Mutations in a nanobody designed against phosphocarrier protein HPr

Target, phosphocarrier protein HPr: MGVGSVERAITVAATAGLHARPAAEFVRLASAHPGAVEVRAEGRPPVDGASILGLMTLDVDRGETIVVAVDGPEAEALLDRLEAILDPG

Starting nanobody binder, numbered sequentially along its chain: EVQLVESGGGVVQPGGSLRLSCAASGSIFSIEFMAWYRQAPGKQRELVALIKRDGDSYSADSVKGRFTISRVNAKDTVYLQMNSLRPEDTALYYCYMFEYDEDGMGDYWGQGTLVTVSS

A model of the two together, with the target as the first chain:
Amino acid sequence: MGVGSVERAITVAATAGLHARPAAEFVRLASAHPGAVEVRAEGRPPVDGASILGLMTLDVDRGETIVVAVDGPEAEALLDRLEAILDPG
Amino acid sequence: EVQLVESGGGVVQPGGSLRLSCAASGSIFSIEFMAWYRQAPGKQRELVALIKRDGDSYSADSVKGRFTISRVNAKDTVYLQMNSLRPEDTALYYCYMFEYDEDGMGDYWGQGTLVTVSS
Repeated sequence: MGVGSVERAITVAATAGLHARPAAEFVRLASAHPGAVEVRAEGRPPVDGASILGLMTLDVDRGETIVVAVDGPEAEALLDRLEAILDPG
Repeated sequence: EVQLVESGGGVVQPGGSLRLSCAASGSIFSIEFMAWYRQAPGKQRELVALIKRDGDSYSADSVKGRFTISRVNAKDTVYLQMNSLRPEDTALYYCYMFEYDEDGMGDYWGQGTLVTVSS
């Protein structure tokens, strides 16, 4: 078995939500990760975090919470970067 | 500098059809995906439809079966065919295009084209 999965609930604070540039930045990071990245939103099927089509079809707006699950090395560090995209402060 | 030029908006009766188009001009590498968003008065902007370079696409549930997105890659152009229009489709419709370029990302928004559905 490889490194275990790490999950984090992230409330999306980016003005565009999980759309447009924030979604594209998320996909870029997730695509570069050697392990799986999965994104879930309440009431919707989970999607591949490396898929722009998947992410934008979740239709996640500002203020909603998603769960991001990351497999593989440095999962916490990736989650920190992904959260910074979605909640830039 | 990249500009998106939208056209095709207007006033139609309920049940009518419109075809929106949006073309990119300027220095483009390769548009990864194209999308249409809309914003009705007093509401947040929402995704209407999205299409990837390979033609794989998505339409929002509120427009599924009525709106069809398509693109012509050689022209960096995206279309939205809008059928069976309803008053709740009244909004400013925005074109969005995204590309990865040599140094990062390019994302582009159109100015919006108004669609009004009323009797």

All structures and binding effects described here are computed predictions, not laboratory measurements.

Trial 1. F98→W + Y100→W + M105→H alters the binder's CDR3, where F98 rests on target A24, Y100 on target R28, and M105 on target R21, E25 and R28. The modelled interface deteriorates sharply, and the starting design remains the parent. No reliable pose emerges; two tryptophans may crowd this helix.

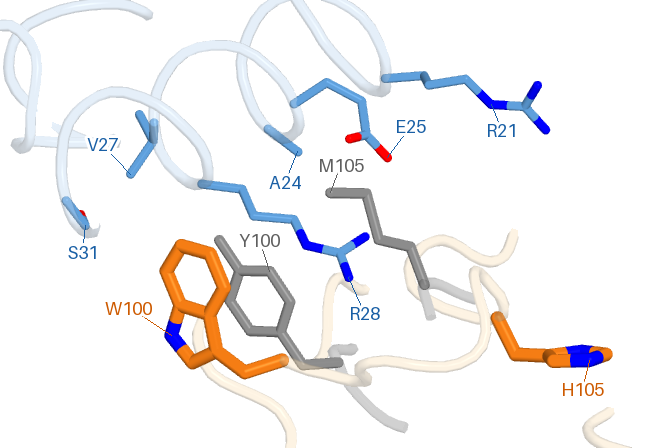
M105→H and Y100→W near target R21, A24, E25 and R28, with old side chains gray, new ones orange and target residues blue. In every panel, a dashed line is a polar contact in that particular model; some don't hold up in repeat predictions, and the text doesn't count them.

Trial 2. In F33→Y + S57→Y + Y96→M, F33 (CDR1) contacts target A24, I52 and M56, while S57 (CDR2) grazes target L53. Y96 (CDR3) lies against target A20 and hydrogen-bonds to the target's R21 backbone. The variant ranks far lower and is dropped. Its pose is uncertain, though a hydroxyl at 33 may suit the nonpolar surroundings poorly.

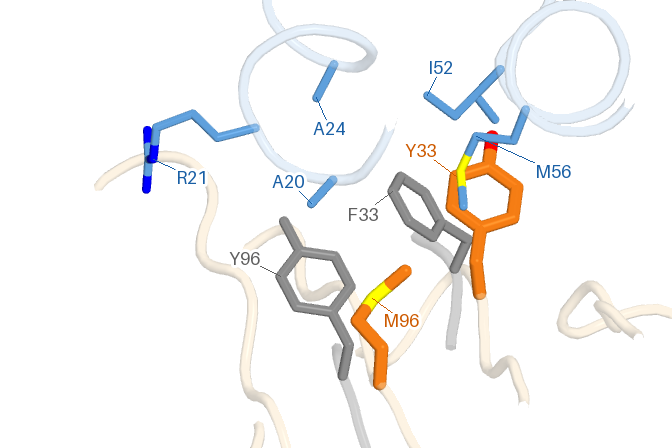
F33→Y and Y96→M with target A20, R21, A24, I52 and M56.

Trial 3. K52→T shortens a CDR2 side chain that lies against target I52 and L53. The modelled interface improves, and the variant becomes the parent. T52 touches both residues only lightly, so the benefit plausibly comes from removing a long, charged group from a hydrophobic patch.

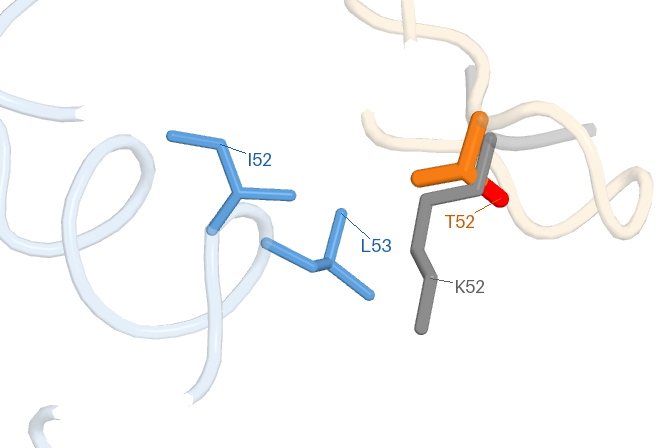
K52→T beside target I52 and L53.

Trial 4. F33→L + Y58→Q + M105→E replaces the contacts of F33 with target A24, I52 and M56, of Y58 (CDR2) with target T57, and of M105 with target E25 and R28. A large predicted loss leaves the parent in place. No dependable pose is found; reduced nonpolar surface and an acid near target E25 are possible causes.

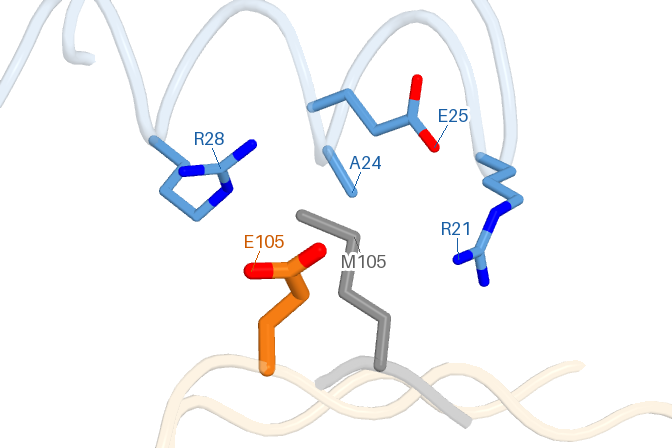
M105→E near target R21, A24, E25 and R28.

Trial 5. L50→F + S57→G + Y96→Q changes L50 (CDR2), seated on target L53 and M56, along with S57 at target L53 and Y96 at target A20 and R21. The variant underperforms badly in silico and is discarded. F50 keeps leucine's partners and Q96 still meets target A20, but G57 has no stable contact. The hydrogen bonds from 96 to target R21 and from binder Y37 to target H19 vanish, as does binder D107's salt bridge to target R21. These polar losses may explain the decline.

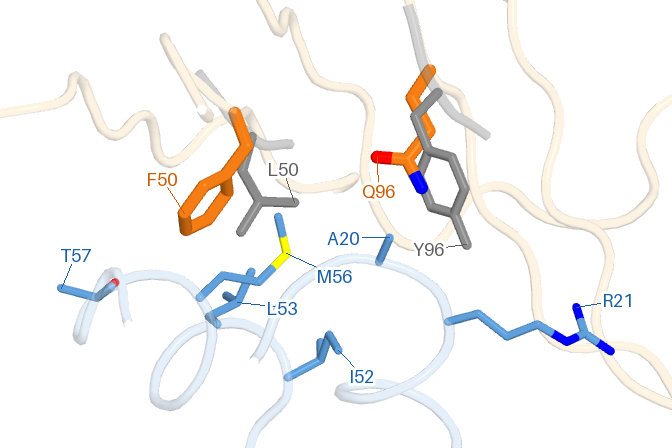
L50→F and Y96→Q with target A20, R21, L53 and M56.

Trial 6. Y58→N + Y96→F + M105→H affects the residues facing target T57, A20/R21 and E25/R28, respectively. The ranking is essentially unchanged, and the parent stays. N58 hydrogen-bonds to target T57, F96 keeps only the A20 contact, and H105 merely brushes target R21. Added packing by binder F33, L50 and T52 may offset the losses.

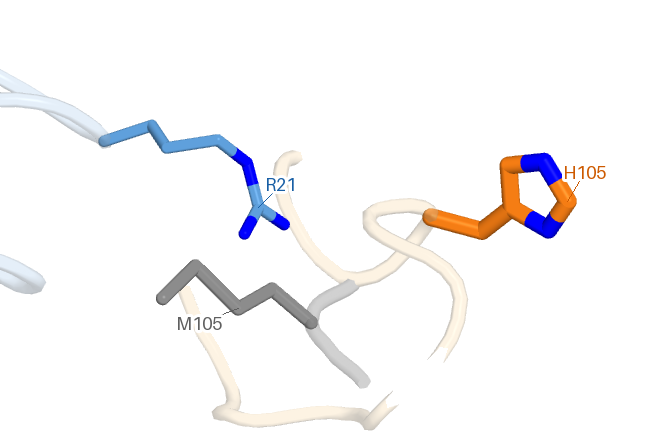
M105→H near target R21, with the old binder laid onto the new pose.

Trial 7. F98→I + Y100→E + M105→Q revisits CDR3. In the parent, F98 touches target A24, Y100 meets target R28 and hydrogen-bonds to the A24 backbone, and M105 covers target E25 and R28. The set is expected to reduce affinity greatly and is rejected. I98 retains its contact, but E100 finds no steady partner, Q105 only skims the helix, and binder Y37 loses its bond to target H19. Thinner coverage of the helix is a likely cause.

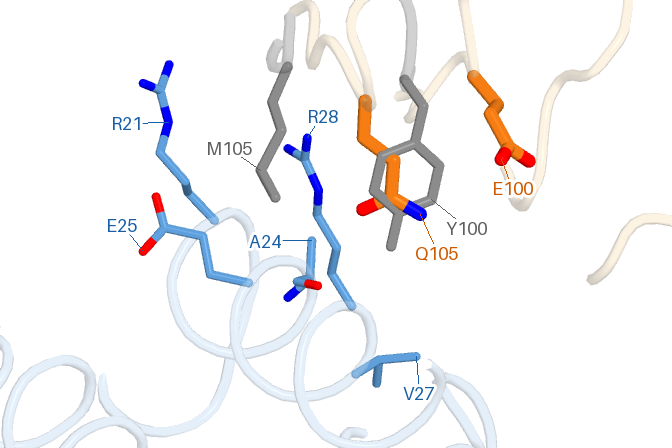
M105→Q and Y100→E with target R21, A24, E25 and R28.

Trial 8. S30→N + E32→Q + T52→A combines two CDR1 positions lacking stable target contacts with T52, which lightly touches target I52 and L53. The variant ranks lower and is not kept. N30 and Q32 remain unengaged, and A52 keeps the faint contacts. Binder Y37 gains a hydrogen bond to the target backbone while Y100 loses one, so the contacts offer no clear explanation.

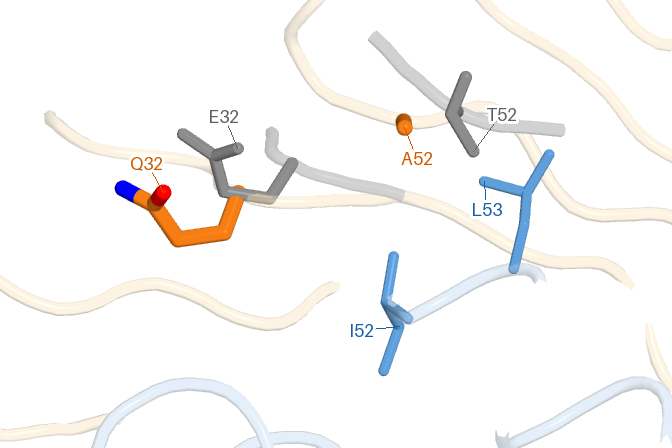
T52→A and E32→Q, with target I52 and L53.

Trial 9. Y100→E alone removes the ring that meets target R28 and bonds to the target's A24 backbone. Predicted binding is about level, and the parent is retained. E100 forms a salt bridge with target R28, apparently an even exchange for the tyrosine's contacts. This mutation by itself therefore does not account for trial 7.

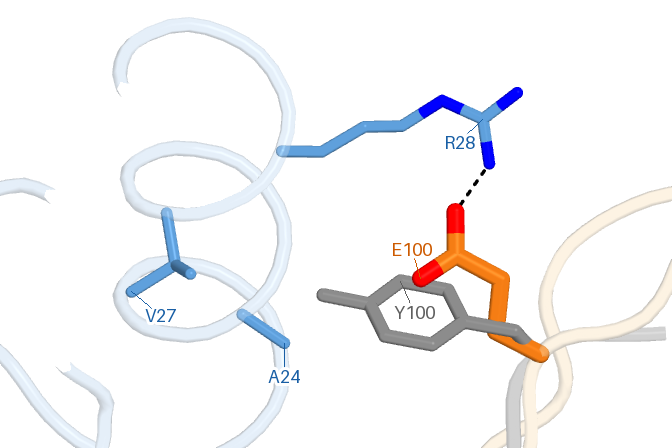
Y100→E near target A24, V27 and R28.

Trial 10. F33→I replaces the ring spanning target A24, I52 and M56. The modelled interface deteriorates, so F33 stays. I33 reaches target I52 and L53 but neither A24 nor M56, and binder L47 loses contact with target H19. A broad ring seems to bridge the two target helices better than a short, branched chain.

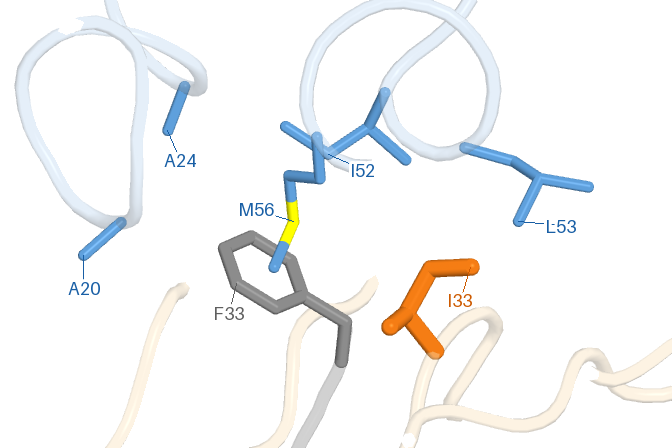
F33→I among target A20, A24, I52, L53 and M56.

Trial 11. Y58→Q + M105→D + D107→K changes Y58 at target T57, M105 at target E25 and R28, and D107, the CDR3 salt-bridge partner of target R21. The predicted loss is large, and nothing is carried forward. The model cannot place the binder with confidence; repulsion between K107 and target R21, or D105 and target E25, could contribute.

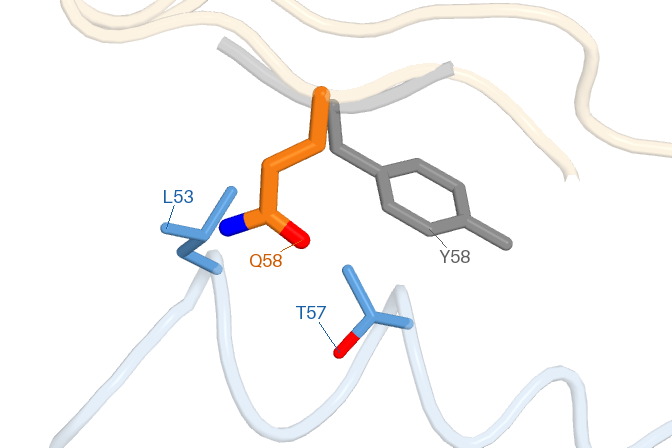
Y58→Q near target L53 and T57, with the variant laid onto the earlier design's pose.

Trial 12. F98→Y adds a hydroxyl to the ring resting on target A24. The variant performs on a par with the parent, which is kept. Y98 holds the same contact. Binder Y100 shifts its hydrogen bond from target A24 to R28, binder Y37 bonds to the target's A20 backbone, and binder M105 leaves R28, changes that seem to cancel.

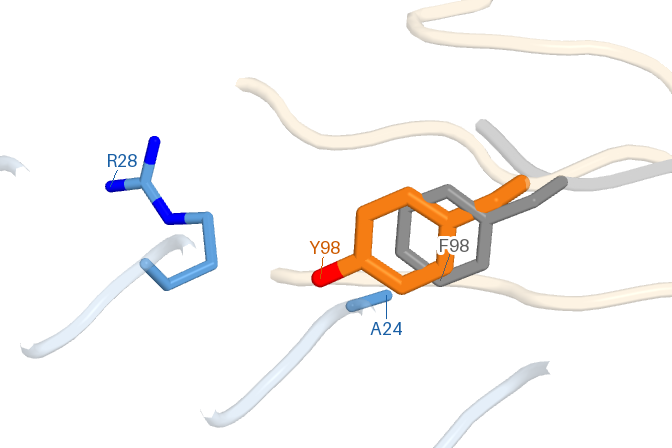
F98→Y beside target A24 and R28.

Trial 13. D56→H + Y58→F + Y96→P alters D56 (CDR2), which grazes target L53, Y58 at target T57, and Y96 at target A20 and R21. The variant ranks far below the parent and is set aside. No trustworthy pose results, possibly because proline disrupts the strand leading into CDR3.

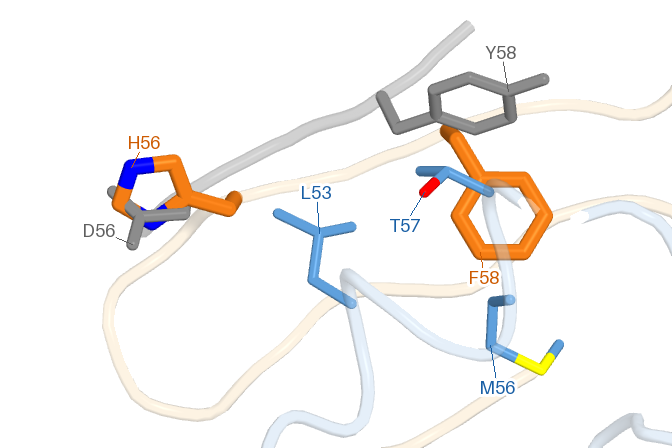
Y58→F and D56→H with target L53, M56 and T57.

Trial 14. S57→D + Y96→F + Y100→K changes residues contacting target L53, A20/R21 and A24/R28, respectively. The modelled interface deteriorates markedly, and the parent stands. D57 and K100 make only glancing contacts, F96 lacks the bond to target R21, and binder Y37 and L50 lose interactions with target H19 and L53. Since F96 is tolerated in trial 6, the new charges are likelier causes, particularly lysine beside target R28.

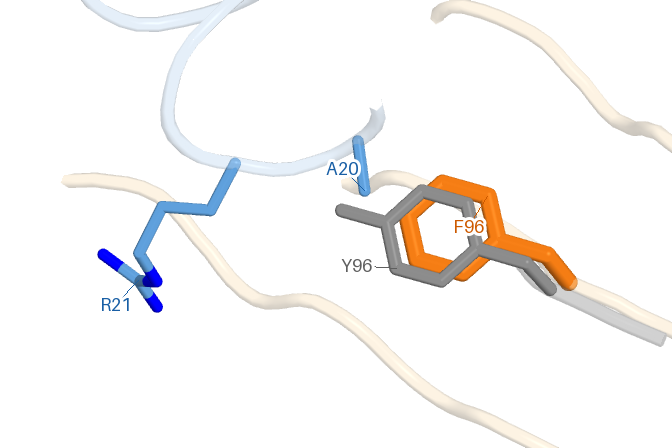
Y96→F near target A20 and R21.

Trial 15. Y96→M + F98→V + M105→F reworks the CDR3 residues on target A20/R21, A24 and E25/R28, respectively. The variant outperforms the parent in silico and replaces it. M96 and V98 both settle on target A20, while F105 covers target A24, E25 and R28 and bonds through its backbone to target R21. Binder R45, in the framework, engages target A16 and H19, although Y100 disengages and D107 loses its salt bridge. Smaller residues at 96 and 98 may let the ring at 105 seat closely, but no mutation is isolated.

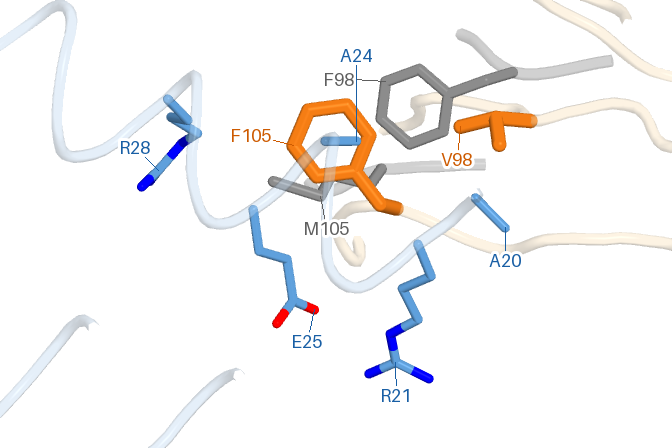
M105→F and F98→V with target A20, R21, A24, E25 and R28.

Trial 16. L50→Y + Y100→F + F105→H changes L50 on target L53 and M56, the now unengaged Y100, and F105 along the target's R21–R28 stretch. A steep predicted loss follows, leaving the parent unchanged. Without a credible pose the cause is uncertain, but tyrosine may be too large at 50, and histidine may not substitute for the phenyl ring.

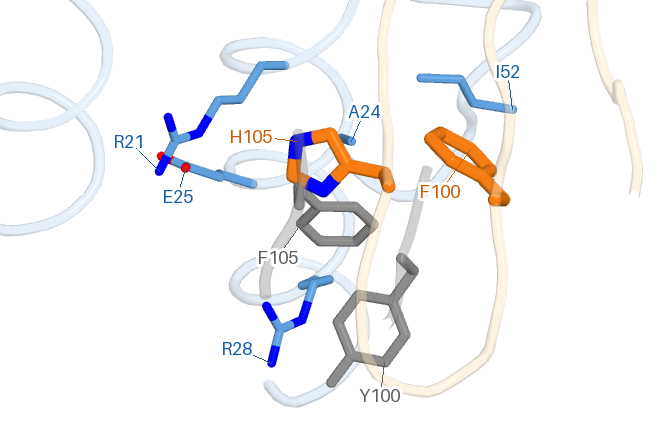
F105→H and Y100→F with target R21, A24, E25 and R28.

Trial 17. E32→D + Y58→R + Y100→E changes Y58, which touches target T57, and two residues without stable contacts. The combination is expected to enhance affinity and is adopted. D32 stays unengaged, R58 lies across target L53 and T57, E100 forms a salt bridge with target R28, and binder L47 gains contact with target T57. Unlike in trial 9, the salt bridge costs no tyrosine contacts, which may help, though the credit cannot be divided.

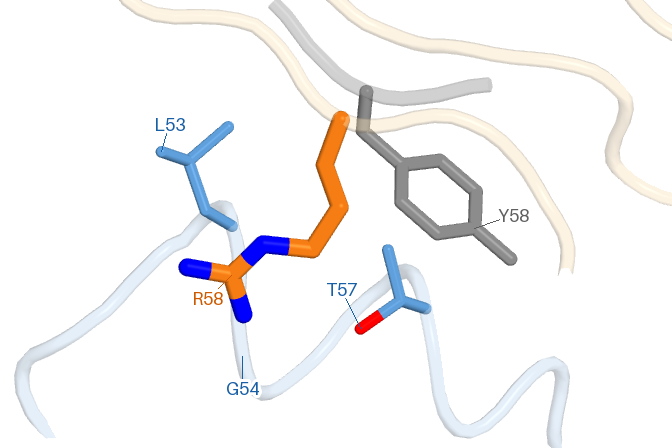
Y58→R beside target L53, G54 and T57.

The best design comes from trial 17 and ranks far higher than the start, with a confidently modelled interface. It carries E32→D + K52→T + Y58→R + Y96→M + F98→V + Y100→E + M105→F.

Final binder: EVQLVESGGGVVQPGGSLRLSCAASGSIFSIDFMAWYRQAPGKQRELVALITRDGDSRSADSVKGRFTISRVNAKDTVYLQMNSLRPEDTALYYCMMVEEDEDGFGDYWGQGTLVTVSS

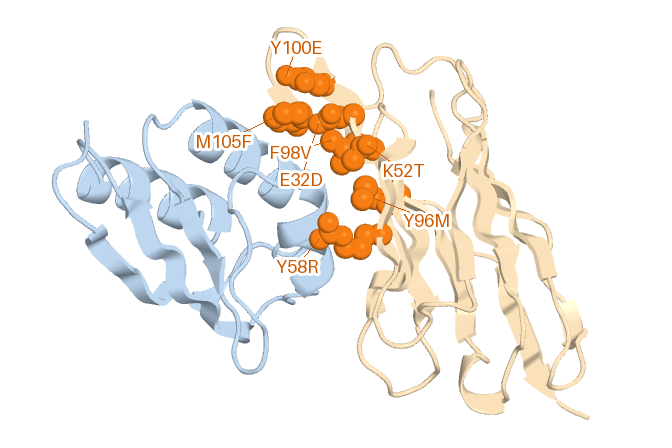
The final complex, with the target pale blue, the binder pale orange and side chains that differ from the start as orange spheres.

The predictions favor nonpolar coverage of two HPr helices, with charge pairing at the edges. Binder F33 spans both helices, L50 covers target I52, L53 and M56, and a compact, uncharged T52 sits on target L53. Along the other helix, the favored combination is binder M96 and V98 on target A20, with an aromatic F105 over target R21, A24, E25 and R28.

At the margins, the best model has an acid at binder 100 for target R28, the long chain of binder R58 across target L53 and T57, and binder D107 hydrogen-bonded to the target's R21 backbone. The framework also contributes: binder Y37, R45 and L47 surround target H19, R45 pairs with target D61, and W109 meets target A20.

The predictions disfavor replacing binder F33, most clearly with isoleucine. Aromatics at binder 50, acids at 105, proline at 96 and lysine at 100 or 107 also look best avoided, although each appears only alongside other mutations.